# Antibody Fv variants against a YCII-related domain-containing protein

The target is a YCII-related domain-containing protein, with the sequence: MFLVILRYQKSMEEVEKYLDDHVVFLEKYYSLNKFICSGRQNPRTGGIILSCGKDKEEINSIIKEDPFYKKDIAKYEIIEFIPTKYKDGFEEFI

The starting Fv, numbered sequentially along each chain, is: VH: QVQLVQSGAEVKKPGASVKVSCKASGYDFDDSSVHWVRQAPGQGLEWMGRIMPYSGYAKYAPRLQDRVTMTRDTSTSTVYMELSSLRSEDTAVYYCARSEFYELAPFDVWGQGTTVTVSS VL: DVVMTQSPLSLPVTLGQPASISCKSSQSLVLPNGTNLLNWFQQRPGQSPRRLIYKASNRASGVPDRFSGSGSGTDFTLKISRVEAEDVGVYYCMQSVHYPPTFGQGTRLEIK

Structure prediction before any mutation:
Amino acid sequence: MFLVILRYQKSMEEVEKYLDDHVVFLEKYYSLNKFICSGRQNPRTGGIILSCGKDKEEINSIIKEDPFYKKDIAKYEIIEFIPTKYKDGFEEFI
Amino acid sequence: QVQLVQSGAEVKKPGASVKVSCKASGYDFDDSSVHWVRQAPGQGLEWMGRIMPYSGYAKYAPRLQDRVTMTRDTSTSTVYMELSSLRSEDTAVYYCARSEFYELAPFDVWGQGTTVTVSS
Amino acid sequence: DVVMTQSPLSLPVTLGQPASISCKSSQSLVLPNGTNLLNWFQQRPGQSPRRLIYKASNRASGVPDRFSGSGSGTDFTLKISRVEAEDVGVYYCMQSVHYPPTFGQGTRLEIK
Repeated sequence: MFLVILRYQKSMEEVEKYLDDHVVFLEKYYSLNKFICSGRQNPRTGGIILSCGKDKEEINSIIKEDPFYKKDIAKYEIIEFIPTKYKDGFEEFI
Repeated sequence: QVQLVQSGAEVKKPGASVKVSCKASGYDFDDSSVHWVRQAPGQGLEWMGRIMPYSGYAKYAPRLQDRVTMTRDTSTSTVYMELSSLRSEDTAVYYCARSEFYELAPFDVWGQGTTVTVSS
Repeated sequence: DVVMTQSPLSLPVTLGQPASISCKSSQSLVLPNGTNLLNWFQQRPGQSPRRLIYKASNRASGVPDRFSGSGSGTDFTLKISRVEAEDVGVYYCMQSVHYPPTFGQGTRLEIK
């Protein structure tokens, strides 16, 4: 399972200029069952995506489709972790 | 509860400007865009533009971009739409509407509307 | 601009009978993932518009289940299974895929 941390590299004006395109990208990968949840950080310095993709290579390929990647709006950190404890019902994502 | 409350009716002469306010409450102002849609008497709906409240980034309908300006005041959770060089065809009800853009599901909440009358 | 064409423009209906409104788009409204960004709004006399349907077929919160949306690509339909007196008003489709967002002309639903 993967935690993808986005750190904004440009102004919030640039971020919001491309935000609609970024949401379309998210919708694609939610529909493909690759993303579990996502949100903005508080304070709004970036975003976080929780992914059940196959491996780190798949996650890197997905990231390259993000408009925020293509426009250098964000840098991405990928952390793989093994879920060892979770609430009932979370098993469907493992 | 989510609300959008607009300023009162306006009567203007041709060539003047009008500024309509839209005060948001009951949600995180930064997580949504605010759009403006107008409706001339007996006519359909026309999208005018939208503003992203956090940065103030705005995008306008091409037909109106030379005359419309959208701004916000984050301290009061209020957006503003200003239309300049008014003509009689700008007589309409002006609505603000919220979009939670992460949902791809626009205009879930509408303001009550502001009537702007442009008459000589 | 994407042209949204509604038919009929005037729709008199007997109470308790079904109603159907067509919306056709000059361009496809489907995203790469198959989602159709077609929305339906209701405007009752003297009121602001109200969202009924989003993503072609999803009912908004508080919308009765007698309202349903269907269609894909360029052809979409709003159905009311049993028209009630409170359904009087004007119905608009709207596309939110292409810039700028555009509305259909509206369909006036009246009770006969």

Nothing here is measured in the laboratory: the structures and the effects on binding are all computational predictions.

## Phenylalanine in place of VH Tyr57

With phenylalanine in place of VH Tyr57, the Fv is predicted to be a far inferior binder. The tyrosine lies against target Glu13 and Lys17, whereas this candidate has no reliable bound position. Only a hydroxyl is removed, so a polar tip on the ring may matter beside those charged residues.

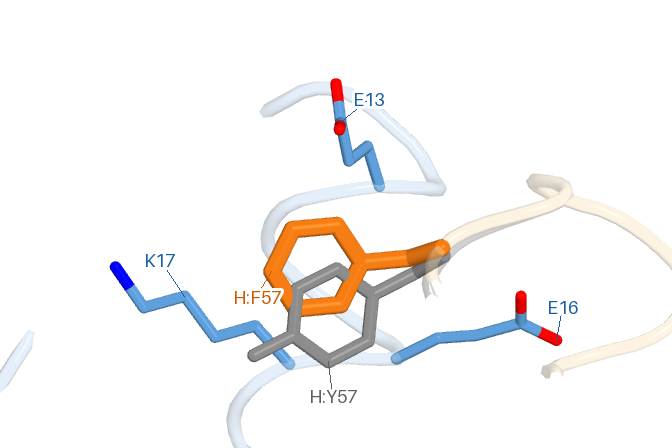
Phenylalanine (orange) in place of VH Tyr57 (gray), overlaid on the parent's pose, with target Glu13, Glu16 and Lys17 (blue). Here and below, any dashes link polar atoms that lie close in one sampled model; the text counts only contacts that most of the models share.

## Asparagine in place of VL Lys55

Asparagine in place of VL Lys55 sends predicted affinity sharply down. Lysine forms a salt bridge with target Glu27, and without it the docking becomes uncertain. A shorter, neutral amide probably cannot stand in for that charge pair.

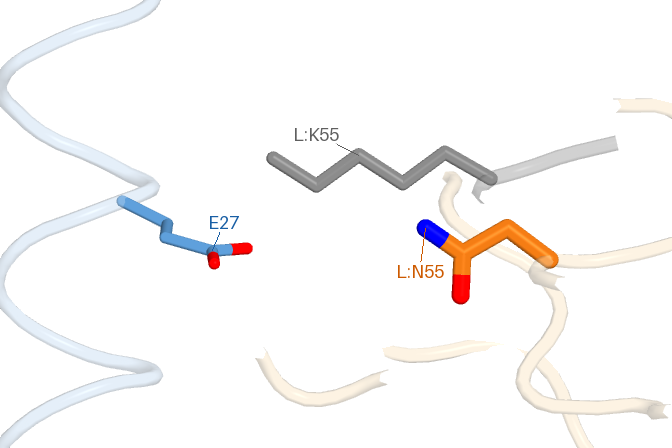
Asparagine in place of VL Lys55, with target Glu27.

## Histidine in place of VH Ser55

Histidine in place of VH Ser55 is expected to yield a much looser binder. Serine nestles against target Met12 and Glu13 and hydrogen-bonds to Glu16, partly through backbone. The candidate cannot be placed with confidence, plausibly because an imidazole is too large for this snug spot.

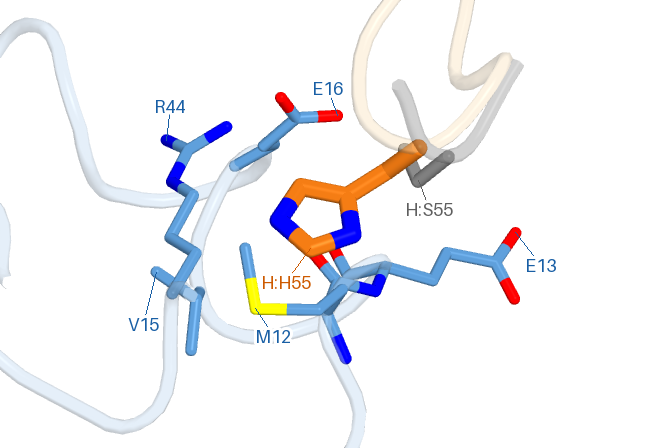
Histidine in place of VH Ser55, overlaid on the parent's pose, with target Met12, Glu13 and Glu16.

## Isoleucine in place of VH Leu104

Introducing isoleucine in place of VH Leu104 severely impairs modelled binding. Leucine rests on target Val23 and Glu27, but its isomer gives no dependable complex. Hydrophobicity hardly changes, which points to side-chain shape.

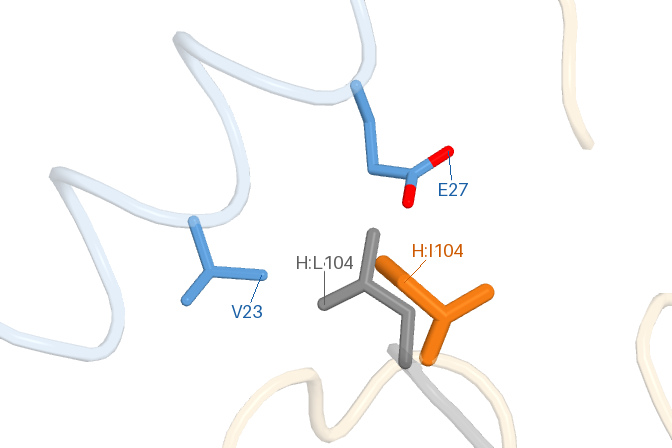
Isoleucine in place of VH Leu104, with target Val23 and Glu27.

## Lysine in place of VH Tyr54

With lysine in place of VH Tyr54, predicted association is strongly disfavored relative to the parent sequence. The ring covers target Met12, and with lysine the binding mode is unresolved. A flexible, charged chain is probably a poor partner for methionine.

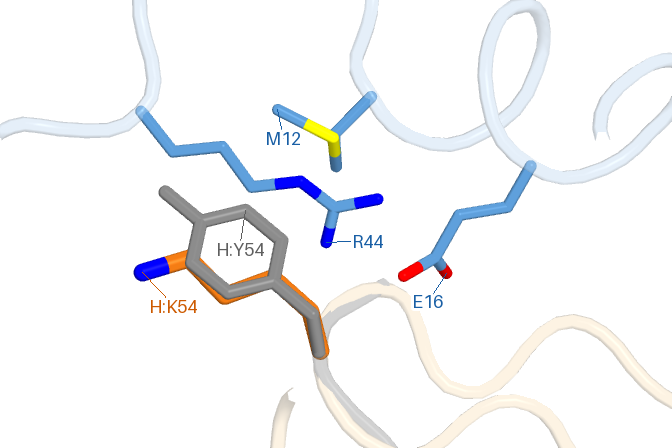
Lysine in place of VH Tyr54, with target Met12, Glu16 and Arg44.

## Glycine in place of VH Leu104

The candidate with glycine in place of VH Leu104 is computed to perform far worse than the parent sequence. No side chain remains to meet target Val23 and Glu27, and no convincing pose emerges. Taken with isoleucine, this suggests a need for both bulk and a particular shape.

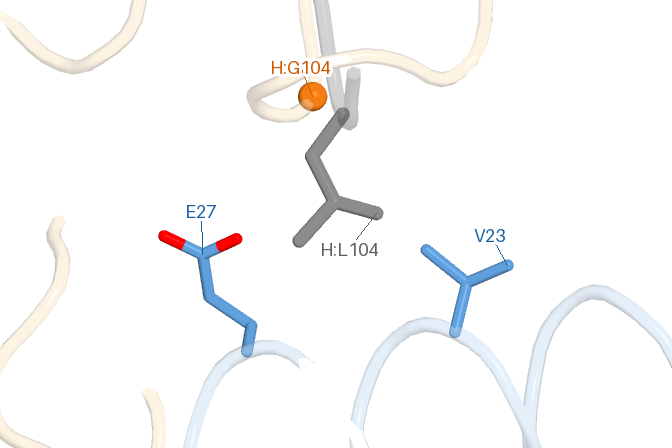
Glycine in place of VH Leu104, overlaid on the parent's pose, with target Val23 and Glu27.

## Tyrosine in place of VH Arg50

With tyrosine in place of VH Arg50, we get a far poorer predicted binder. Arginine makes a salt bridge to target Asp20, while the candidate's placement is doubtful. The likely cost is leaving that carboxylate without its countercharge.

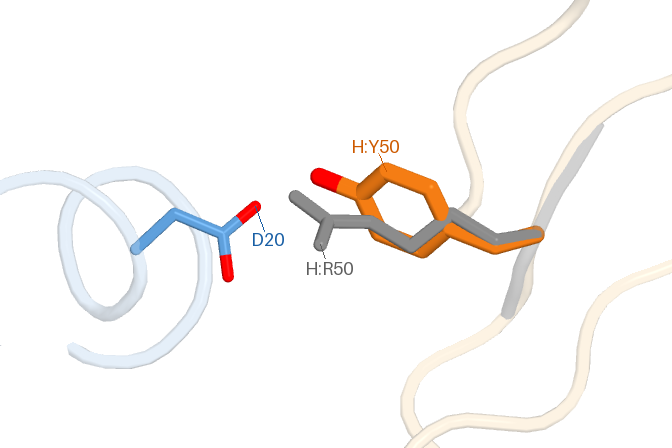
Tyrosine in place of VH Arg50, overlaid on the parent's pose, with target Asp20.

## Serine in place of VL Asn33

Serine in place of VL Asn33 moves predicted affinity up. Asparagine hydrogen-bonds to the backbone of target Glu27 and leans on Lys28. Serine sits against Glu27 instead, and neighboring VL Pro32 now reaches target Val24 and Lys28. The smaller residue seems to let the loop settle against the target helix. This candidate becomes the parent sequence.

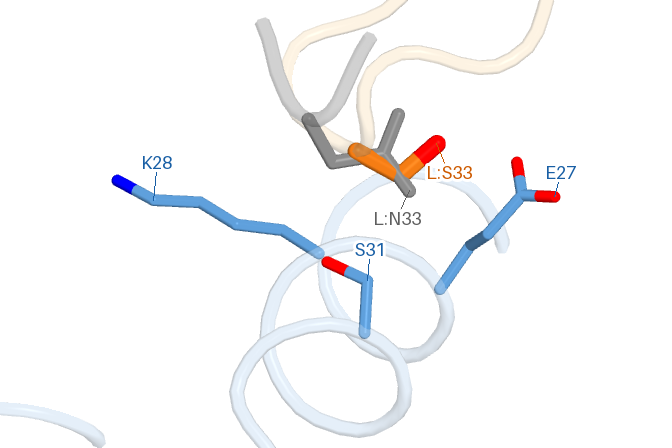
Serine in place of VL Asn33, with target Glu27, Lys28 and Ser31.

## Phenylalanine in place of VH Met52

Phenylalanine in place of VH Met52 is predicted to yield a looser binder. Both side chains contact target Glu16 and Leu19. Elsewhere, VH Tyr57 picks up target Glu16, but VL Pro32 loses target Lys28, so the rigid ring may shift how the Fv sits. Methionine stays.

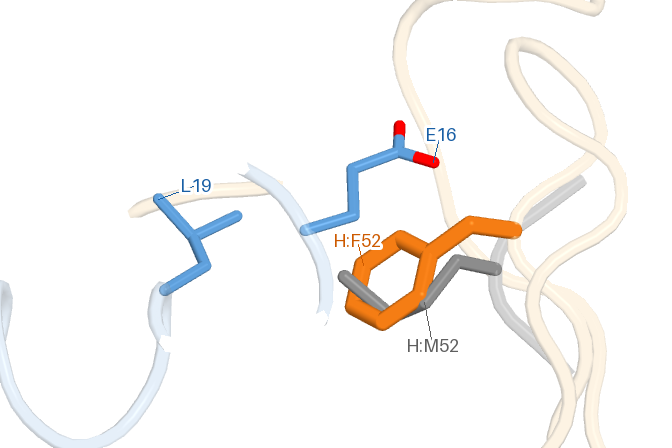
Phenylalanine in place of VH Met52, with target Glu16 and Leu19.

## Aspartate in place of VH Phe101

Introducing aspartate in place of VH Phe101 impairs computed binding. Phenylalanine presses on target Leu19, whereas aspartate only grazes Val23, and VH Glu103 ends up near target Asp20. Lost hydrophobic contact and repulsion between carboxylates probably both contribute.

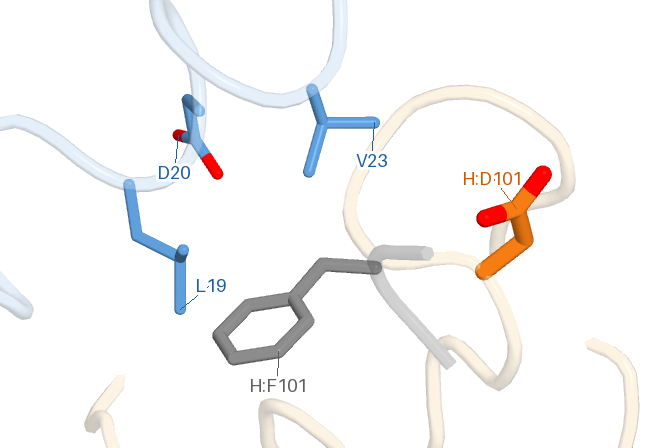
Aspartate in place of VH Phe101, with target Leu19, Asp20 and Val23.

## Aspartate in place of VH Tyr54

For the Fv carrying aspartate in place of VH Tyr54, modelled association is heavily disfavored. The ring that meets target Met12 is gone, and the complex is poorly defined. Both charges fare badly here, suggesting that the aromatic surface is what counts.

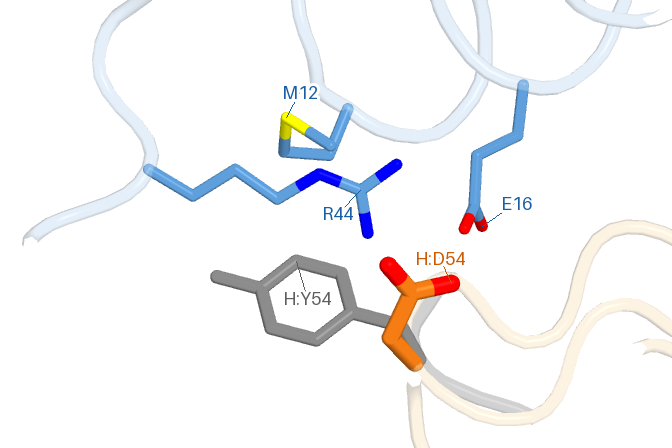
Aspartate in place of VH Tyr54, overlaid on the parent's pose, with target Met12, Glu16 and Arg44.

## Lysine in place of VH Gly56

The form with lysine in place of VH Gly56 is expected to perform much worse than the parent sequence. Glycine only brushes target Glu16, and the candidate has no trustworthy pose, so contacts do not explain the loss. The CDR-H2 turn may need glycine's backbone freedom.

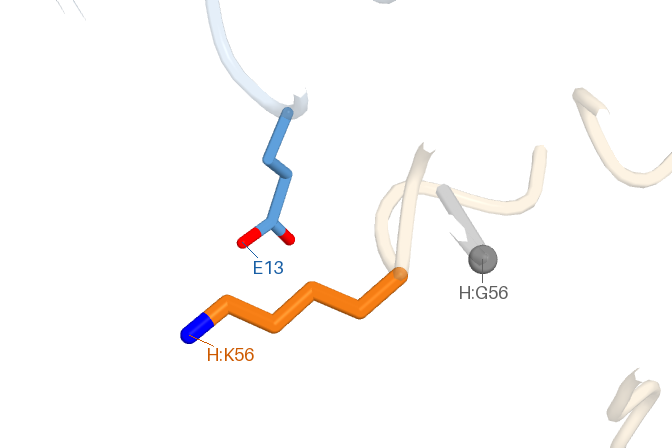
Lysine in place of VH Gly56, overlaid on the parent's pose, with target Glu13.

## Aspartate in place of VH Tyr57

With aspartate in place of VH Tyr57, the predicted binder is markedly inferior. Packing against target Glu13 and Lys17 gives way to an uncertain arrangement. Aspartate lacks the ring and may be repelled by target Glu13 and Glu16. Since phenylalanine also does badly, ring and hydroxyl may be needed together.

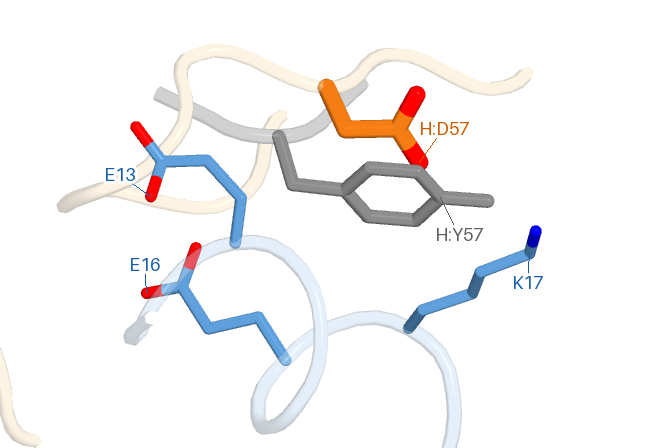
Aspartate in place of VH Tyr57, with target Glu13, Glu16 and Lys17.

## Threonine in place of VL Ser33

Threonine in place of VL Ser33 brings computed affinity steeply down. The residue's contact moves from target Glu27 to Lys28, and VL Pro32 loses target Val24 and Lys28, although VH Leu104 gains Val24. Like asparagine, threonine may be too bulky to let the loop settle. Serine stays.

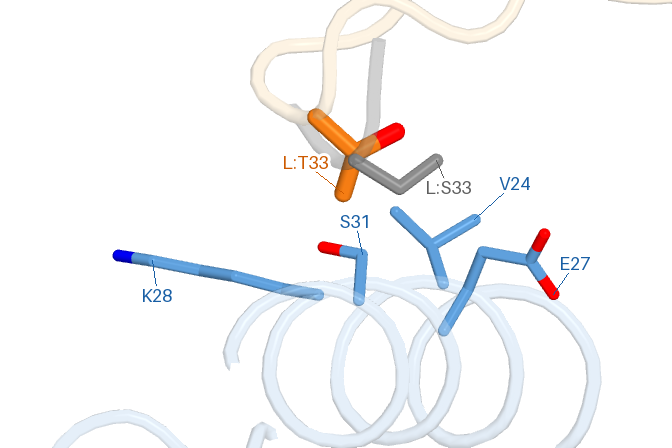
Threonine in place of VL Ser33, with target Val24, Glu27, Lys28 and Ser31.

## Lysine in place of VL Leu31

Lysine in place of VL Leu31 yields a far looser binder in the predictions. Leucine covers target Val24, while the candidate finds no clear seat. Holding a charge against valine would presumably cost hydration with little in return.

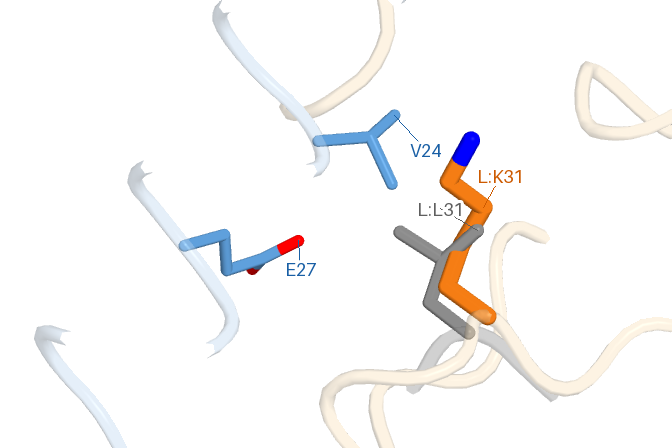
Lysine in place of VL Leu31, overlaid on the parent's pose, with target Val24 and Glu27.

## Tyrosine in place of VL Pro101

Introducing tyrosine in place of VL Pro101 improves predicted binding. Neither residue touches the target consistently, but VL Tyr99 now lies against target Asp20 and hydrogen-bonds to it, and VH Tyr57 gains target Glu16. The benefit looks indirect, perhaps through a reshaped CDR-L3. The edit joins VL Ser33 in the parent sequence.

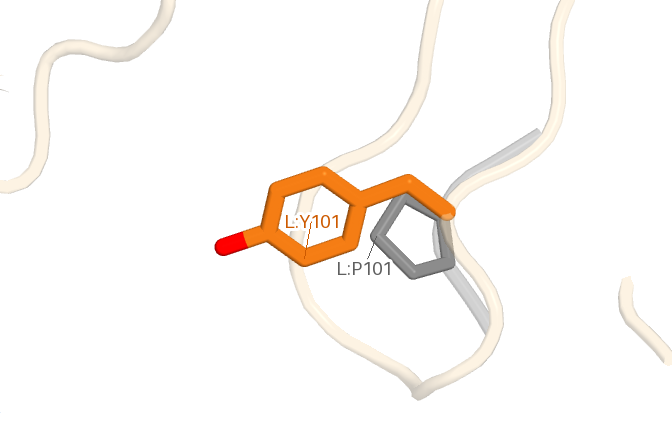
Tyrosine in place of VL Pro101, with no target residue near enough to draw.

## Valine in place of VH Phe101

With valine in place of VH Phe101, computed association is favored over the parent sequence. In that parent the ring touches target Leu19, Asp20 and Val23. Valine keeps only Leu19, and VL Tyr99 loses its packing against target Asp20, so contacts alone do not explain the gain. Given the aspartate result, a compact nonpolar group may fit best. The edit is kept.

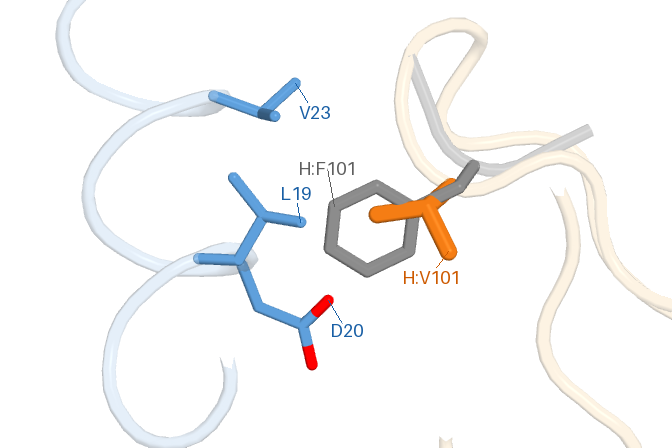
Valine in place of VH Phe101, with target Leu19, Asp20 and Val23.

## The resulting Fv and what the target asks of it

The best design combines VL Ser33, VL Tyr101 and VH Val101, and is predicted to bind far better than the start. Its sequence is: VH: QVQLVQSGAEVKKPGASVKVSCKASGYDFDDSSVHWVRQAPGQGLEWMGRIMPYSGYAKYAPRLQDRVTMTRDTSTSTVYMELSSLRSEDTAVYYCARSEVYELAPFDVWGQGTTVTVSS VL: DVVMTQSPLSLPVTLGQPASISCKSSQSLVLPSGTNLLNWFQQRPGQSPRRLIYKASNRASGVPDRFSGSGSGTDFTLKISRVEAEDVGVYYCMQSVHYPYTFGQGTRLEIK

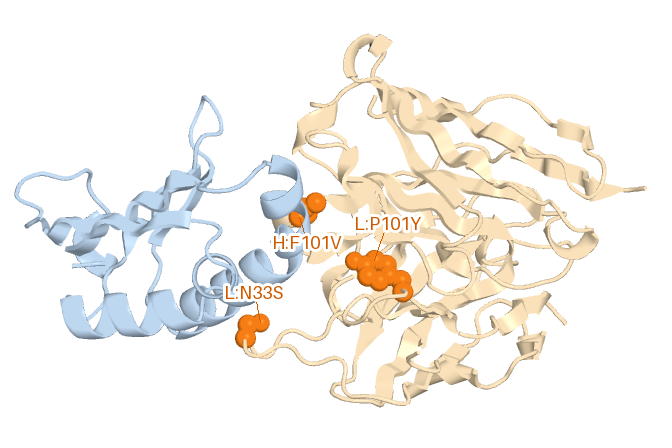
The whole final complex, with the target pale blue, the Fv pale orange and side chains that differ from the start as orange spheres.

On this largely helical site, the predictions favor complementary charges: VH Arg50 for target Asp20, and VL Lys55 for target Glu27. In the final model, VL Tyr99 and VL Ser33 add hydrogen bonds to those same acids, respectively. VH Asp31 pairs with target Arg40, though no edit tests it.

They also favor well-fitted nonpolar side chains along the helix, with VH Val101 on target Leu19, VH Leu104 on target Val23 and VL Leu31 on target Val24. Around target Met12 to Lys17, they prefer flexible VH Met52 and tyrosines at VH 54 and 57. Small residues do best at VH 55, VH 56 and VL 33, while VL Tyr101 appears to help from behind the interface.

The changes to avoid, by these predictions, are breaking the salt bridges to target Asp20 and Glu27, putting charges at the packing positions, and enlarging the small residues. Even conservative edits, such as dropping a hydroxyl or moving a methyl branch, can carry a large predicted cost.